Designing an antibody against a plant HMA domain

The target is an HMA (heavy-metal-associated) domain-containing protein from a flowering plant, and the sequence used here may be just one domain of it.

Target sequence: MADMQIVLSGRKIEAQYVEMKVPLYSYGCEKKIKKALLHLKGIHSVQVDYHQQKVTVWGICNREDVLAAVRKKRRAARF

Starting antibody, heavy and light variable domains: VH: QVQLVQSGAEVKKPGSSVKVSCKASGYTLADYYLHWVRQAPGQGLEWIGWIYLKYGMIEYNEKFKGKATITADESTNTAYMELSSLRSEDTAVYYCARNDHDRAFAYWGQGTLVTVSS VL: DIQMTQSPSTLSASVGDRVTITCRSSQSLSDDDGDNFLEWYQQKPGKAPKLLIYKASNLQSGVPARFSGSGSGTEFTLTISSLQPDDFATYYCFQGYDEDFTFGQGTKVEVK

Folding the sequences together gives this model.
Amino acid sequence: MADMQIVLSGRKIEAQYVEMKVPLYSYGCEKKIKKALLHLKGIHSVQVDYHQQKVTVWGICNREDVLAAVRKKRRAARF
Amino acid sequence: QVQLVQSGAEVKKPGSSVKVSCKASGYTLADYYLHWVRQAPGQGLEWIGWIYLKYGMIEYNEKFKGKATITADESTNTAYMELSSLRSEDTAVYYCARNDHDRAFAYWGQGTLVTVSS
Amino acid sequence: DIQMTQSPSTLSASVGDRVTITCRSSQSLSDDDGDNFLEWYQQKPGKAPKLLIYKASNLQSGVPARFSGSGSGTEFTLTISSLQPDDFATYYCFQGYDEDFTFGQGTKVEVK
């Protein structure tokens, strides 16, 4: 697994797991969240756990950009 | 058996505030989305917001931001909604409702009439 | 916000009639799997609303089989195949597609 830190435009981009609490009030919410992440490069996997209201992303990414993408669909999402 | 029991009717003066309660039984309130919905006299239904207490997530209809404040108390299994700076147009029946999977409002409280008059 | 428009606003009917209520949304309520985020609620005077139909066409437990829902995309229909005395009420459609939840304005079904 690459442990490289890449800094672009003053933002930290690195290989990491990003875990978020996300409003998932129906089983259909997974597709909306995955679509919200389509525009980010470097995302390798997205796991959605409806019962824990949790979304986990693995990839080469900036964690704030990941949260911002999810928040476009679920405003109350947080780390 | 899931039940939502709300506090009784209120008569309020303009400019005051009111806090409506919604006590849940038959389930743990913190584990589900608890919504508030209003209905002005002779009017339709409007969604106000929800709380998911387990993780402290709250969402409001933009129309009610600054007007409504939703809270809940896990120890009493009770949700609350406070309305501030009451005006006559805030006169309505206020419902709490709980989700169930793909169903937004599967269980409803009986409603609380809030009347705002001088 | 997704705007929800019901028609008609008021419907006069007799016991035994076939009743059809339409709900239109300003944008599609369908996902890529064909699931429709549209619900129907019944409300009688002085009572809380009651869920009838979810996902446009699924009948909620305990709701009589004379109720059915159909539609997709932006147009949805609630049908009562043979109106009963208990069915005189106001009906609301509801969208749960986005997080800015909205109801239709309601359709009152009243005695002709």

The site spans a loop from Val22 to Ser26, nearby Gln52 and Gln53, and positively charged residues including Lys31, Lys32, Lys35 and Arg75. Antibody residues carry H: for the heavy chain or L: for the light, and target residues have no prefix. Numbering runs sequentially along each chain, without an antibody scheme.

All structures and changes in binding here are computed, not measured. Each round alters the best design so far and is compared with it, and only improvements are carried forward.

Round 1. Is the effect of H:Tyr33Phe/L:Glu99Asn on predicted affinity positive, negative or null?

Prediction: Negative. H:Phe33 keeps the ring's packing but, lacking a hydroxyl, loses hydrogen bonds to Gln53 and the Leu24 backbone. Neutral L:Asn99 gives up contacts with Arg74 and Arg75, including a salt bridge, and bonds to the Lys73 backbone instead. Either loss could matter.

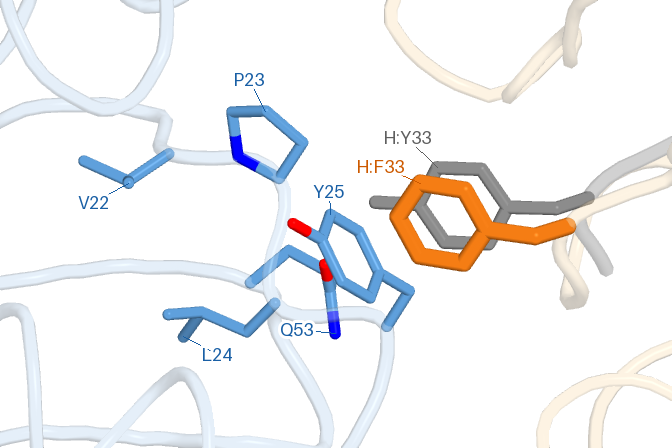
H:Tyr33Phe near Leu24, Tyr25 and Gln53, with the old side chain gray, the new one orange and target residues blue. Here and below, any dashes link polar atoms that lie close in one sampled model; the description keeps to bonds found in a majority of the models.

Round 2. Is H:Tyr52Ser/H:Gly56Glu a stronger predicted binder than the best design so far?

Prediction: No, far weaker. Originally, H:Tyr52 rests against Gln53 and the H:Gly56 backbone bonds to Arg78. The variant cannot be placed reliably on the target, so its contacts offer no explanation.

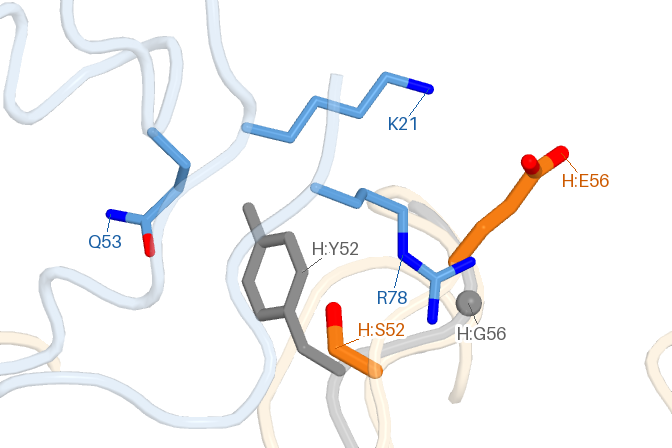
H:Tyr52Ser/H:Gly56Glu with Lys21, Gln53 and Arg78.

Round 3. How does H:Tyr52Trp/L:Asp100Asn affect the computed favorability of binding?

Prediction: It drops sharply. A bulkier ring replaces the one touching Gln53, and the charge pairing L:Asp100 with Arg75 disappears. Crowding or lost attraction might be responsible, but no dependable pose emerges.

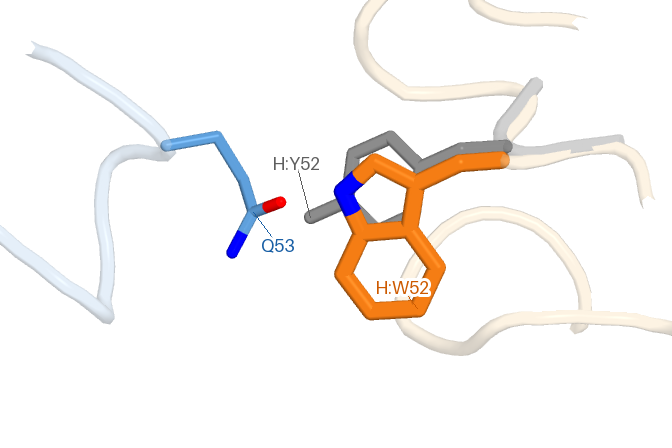
H:Tyr52Trp beside Gln53, laid onto the earlier design's pose.

Round 4. Is the predicted effect of L:Asp100Asn/L:Phe101Pro positive, negative or null?

Prediction: Strongly negative. The same charge goes, along with the L:Phe101 ring that lies against Tyr25. Proline could also bend the loop, though the complex is too uncertain to tell.

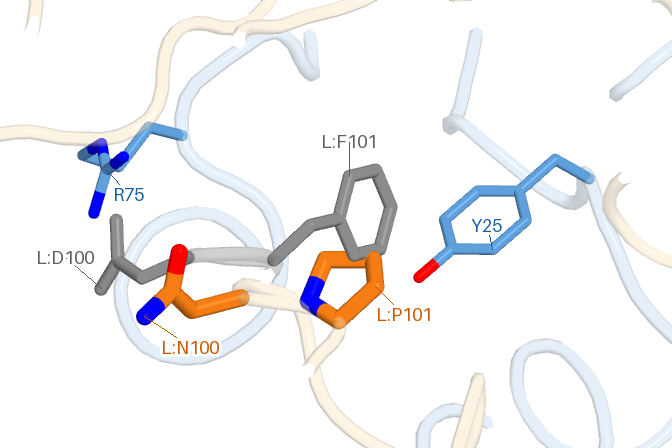
L:Asp100Asn/L:Phe101Pro with Tyr25 and Arg75.

Round 5. Is H:Gly56Arg/H:Glu59Arg expected to bind more strongly?

Prediction: No, much more weakly. H:Glu59 normally forms a salt bridge with Arg75, and H:Gly56 sits by Arg78. Adding arginines beside arginines plausibly causes repulsion, although there is no trustworthy structure to confirm it.

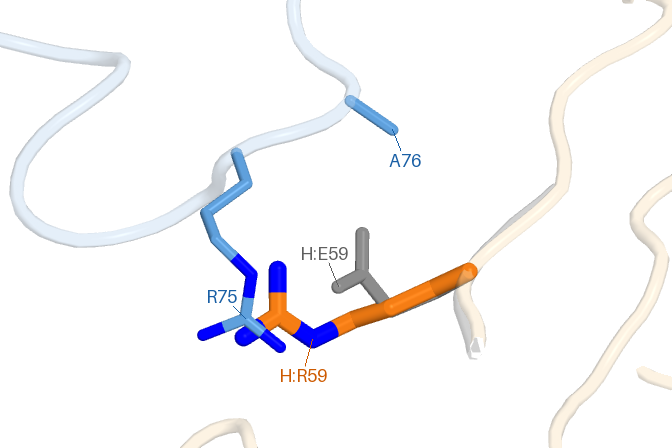
H:Glu59Arg near Arg75 and Ala76, overlaid on the earlier design's pose.

Round 6. What does H:Tyr33Phe/L:Tyr97Thr do to the modelled favorability of binding?

Prediction: It stays about the same. H:Phe33 again keeps its packing without the hydrogen bonds. L:Thr97 only grazes Lys32, where the tyrosine made close contact, and the L:Asp100 salt bridge lapses. This tolerance hints that L:Glu99Asn is the costlier substitution in round 1.

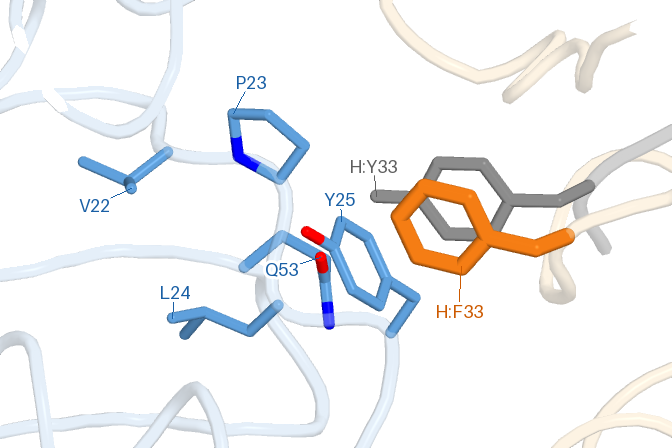
H:Tyr33Phe with Pro23, Leu24, Tyr25 and Gln53.

Round 7. Does H:Tyr33Met/L:Tyr97Arg have a positive, negative or null effect on predicted affinity?

Prediction: Strongly negative. No reliable pose is found. Methionine removes the ring lying against Pro23 and Tyr25, while arginine brings positive charge toward Lys32. Either may be harder to accommodate than the phenylalanine and threonine of round 6.

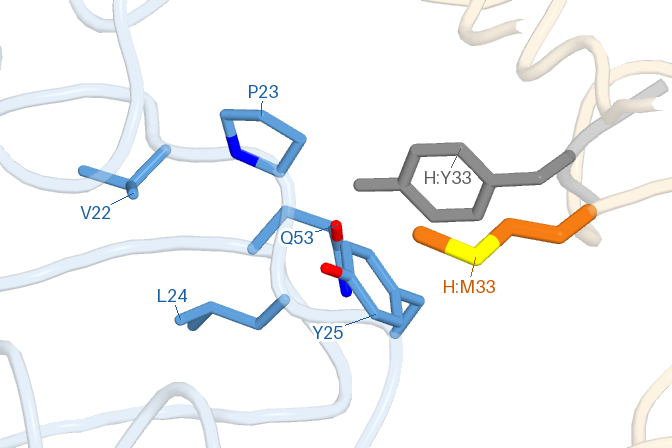
H:Tyr33Met with Pro23, Leu24, Tyr25 and Gln53.

Round 8. Is H:Trp50Tyr/H:Tyr55Gln a stronger predicted binder?

Prediction: No, far weaker. H:Trp50 covers Pro23 and Tyr25, while H:Tyr55 lies along Lys21, Gln52 and Gln53. Both substitutions reduce aromatic surface, a possible cause, but the new arrangement is unresolved.

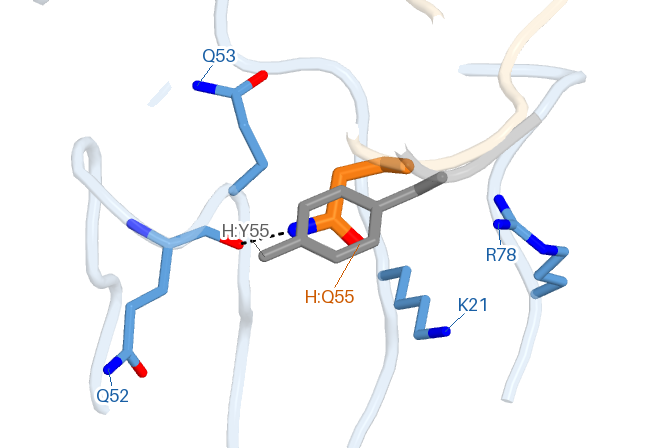
H:Tyr55Gln with Lys21, Gln52, Gln53 and Arg78.

Round 9. How is the computed favorability of binding affected by H:His101Gly/L:Glu99Asp?

Prediction: It goes up, and both substitutions are kept. H:Gly101 gives up the histidine's contact with Tyr27. The shorter L:Asp99 loses its salt bridge to Arg75, as does L:Asp100, but keeps a bond to that residue's backbone. Both L:Asp99 and H:Trp50 now hydrogen-bond to Tyr25. Those bonds may outweigh the losses, though the glycine could also contribute.

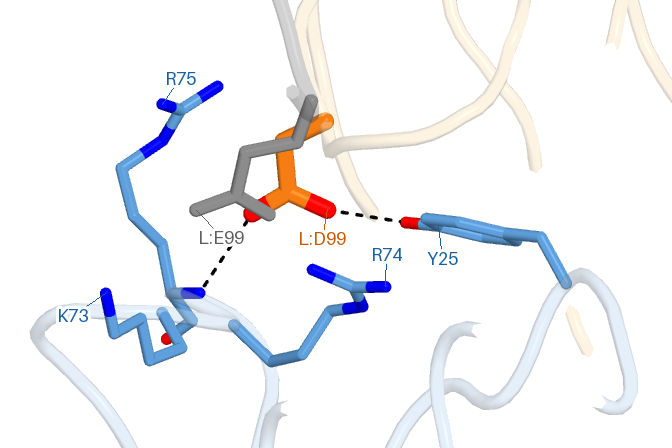
L:Glu99Asp with Tyr25, Arg74 and Arg75.

Round 10. Is the effect of H:Gly56Asp/L:Asp32Leu on modelled affinity positive, negative or null?

Prediction: Negative. H:Asp56 preserves the backbone bond to Arg78. L:Asp32 has no stable contact in the best design so far, and leucine merely brushes Lys35. These contacts do not explain the decline.

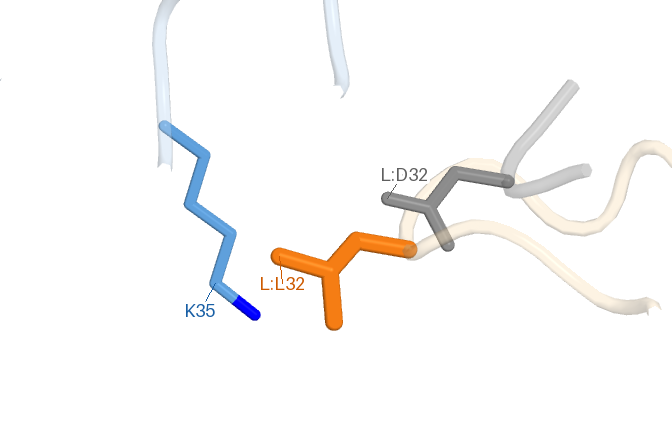
L:Asp32Leu beside Lys35.

Round 11. Is H:Met57Phe/L:Asp99Glu expected to bind more tightly?

Prediction: No, less tightly. H:Phe57 retains the packing along Lys21, Val22 and Pro23 and adds Ala76. L:Glu99 regains the Arg75 salt bridge, but both hydrogen bonds to Tyr25 from round 9 vanish, as does the bond from H:Gly56 to Arg78. This fits a preference for aspartate at L:99 without isolating it.

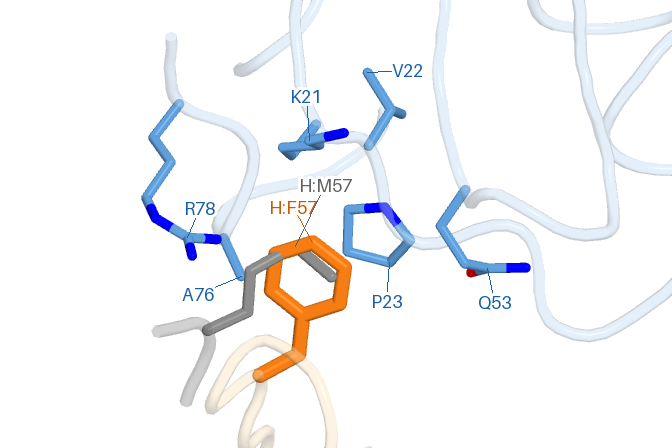
H:Met57Phe with Lys21, Val22, Pro23 and Ala76.

Round 12. How does H:Met57Val/L:Tyr97Val change the predicted favorability of binding?

Prediction: It falls steeply, leaving no credible pose. Short, branched valine may fail to span Lys21 to Pro23 as methionine does. L:Tyr97 makes only glancing contacts by now, but its replacement could still share the blame.

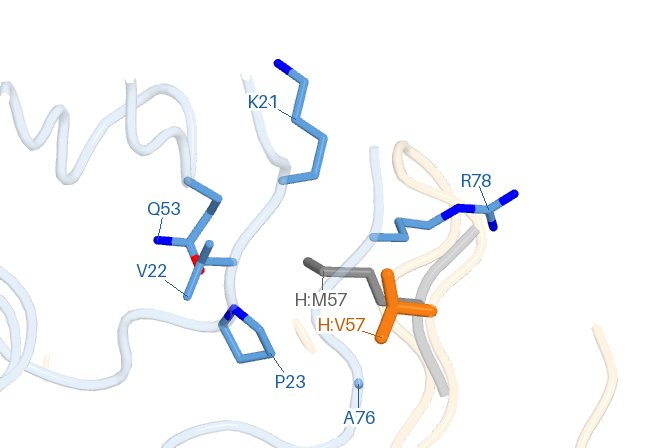
H:Met57Val near Lys21, Val22 and Pro23, placed on the earlier design's pose.

Round 13. Is the predicted effect of H:Tyr55Phe/H:Glu59Asp positive, negative or null?

Prediction: Positive, so both carry forward. H:Phe55 loses the hydrogen bond to the Gln52 backbone but keeps its packing, and its own backbone bonds to Arg78. H:Asp59 holds the Arg75 salt bridge and also touches Ala76, while the H:Tyr60 backbone gains a bond to Arg75. The shorter acid may let that arginine settle closer.

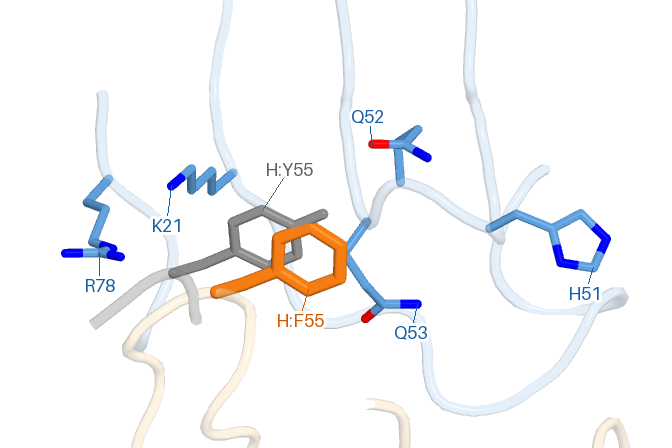
H:Tyr55Phe with Lys21, Gln52, Gln53 and Arg78.

Round 14. On this updated design, does H:Gly56Asp/L:Asp32Leu give a stronger predicted binder?

Prediction: No, a roughly equivalent one. The backbone bond to Arg78 survives again. This time L:Asp32 has a salt bridge with Lys35 to lose, while contacts appear elsewhere with Ser26 and Arg75. Why the pair costs less than in round 10 is unclear, but the surrounding sequence seems to matter.

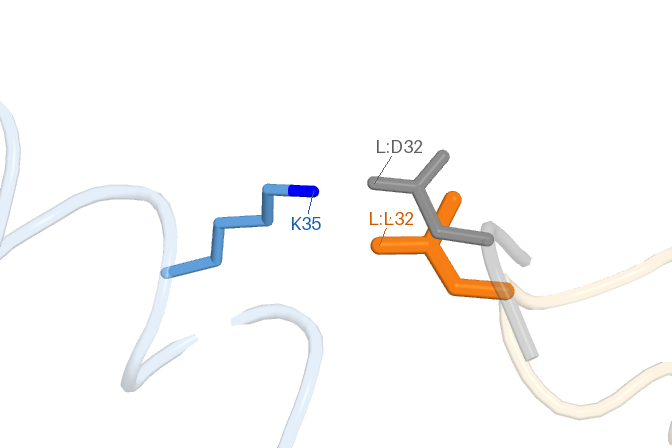
L:Asp32Leu next to Lys35.

Round 15. How does the computed favorability of binding respond to H:Phe55Gln/L:Asp33Glu?

Prediction: It is essentially unaffected. H:Gln55 packs less widely but still touches Lys21 and bonds to the Gln52 backbone. L:Glu33 preserves the salt bridge with Lys31. Since glutamine is tolerated here, H:Trp50Tyr becomes the likelier cause in round 8, although the backgrounds differ.

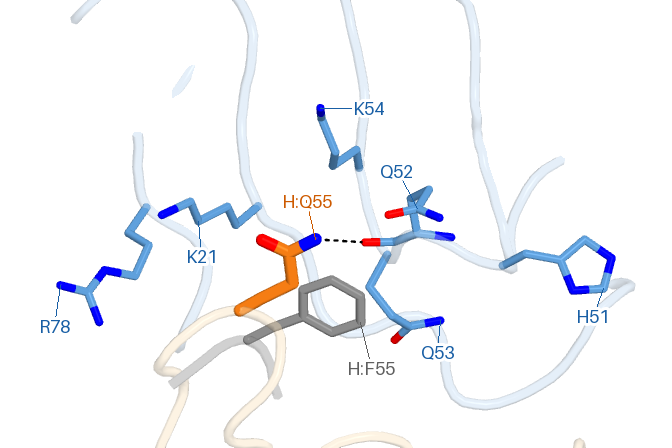
H:Phe55Gln with Lys21, Gln52 and Gln53.

Round 16. Is the effect of H:Ala104Phe/L:Phe37Ile on predicted affinity positive, negative or null?

Prediction: Positive, and both are kept. H:Ala104 has no lasting target contact, whereas phenylalanine reaches Tyr25. L:Ile37 gives up the old ring's contact with Gly28. Extra aromatic packing around Tyr25 is a plausible source of the gain, though neither substitution is tested alone.

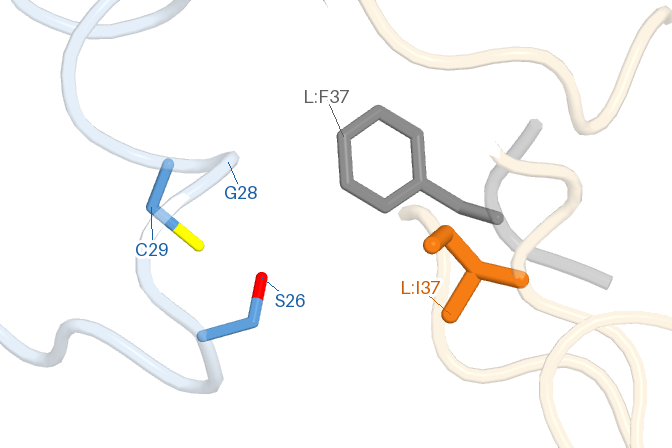
L:Phe37Ile with Ser26, Gly28 and Cys29.

The best design overall is H:Tyr55Phe/H:Glu59Asp/H:His101Gly/H:Ala104Phe/L:Phe37Ile/L:Glu99Asp, which is predicted to bind far better than the starting antibody.

Final sequence: VH: QVQLVQSGAEVKKPGSSVKVSCKASGYTLADYYLHWVRQAPGQGLEWIGWIYLKFGMIDYNEKFKGKATITADESTNTAYMELSSLRSEDTAVYYCARNDGDRFFAYWGQGTLVTVSS VL: DIQMTQSPSTLSASVGDRVTITCRSSQSLSDDDGDNILEWYQQKPGKAPKLLIYKASNLQSGVPARFSGSGSGTEFTLTISSLQPDDFATYYCFQGYDDDFTFGQGTKVEVK

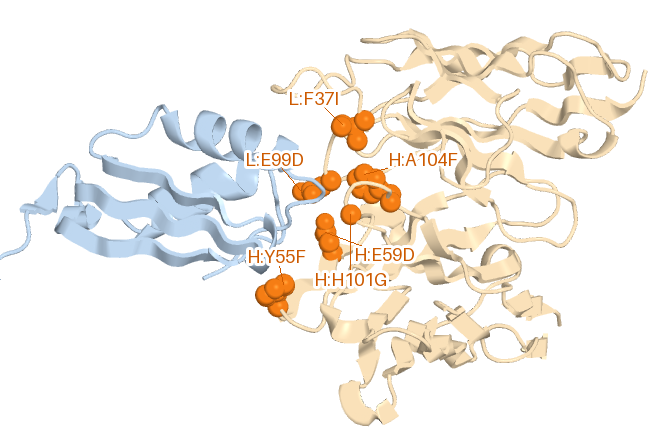
The final complex, with the target pale blue, the antibody pale orange and side chains that differ from the start as orange spheres.

Against this target, the predictions favor aromatic side chains around Tyr25, supplied by H:Tyr33, H:Trp50, H:Phe104 and L:Phe101, with flexible H:Met57 lying along Lys21 to Pro23. They also favor acids facing the basic residues: short aspartates at H:59 and L:99 beside Arg75, the latter also bonding to Tyr25, and either aspartate or glutamate at L:33 for Lys31. There is latitude at H:55, which accepts phenylalanine or glutamine, and H:101 can do without a side chain.

The predictions argue against adding arginine near the target's positive charges, removing rings beside Tyr25, or replacing H:Trp50, H:Tyr52, H:Met57 or L:Asp100, though each warning rests on paired substitutions. Individual salt bridges are sometimes expendable, and the favored designs combine an acidic rim with close packing and hydrogen bonds around Tyr25 and Arg75.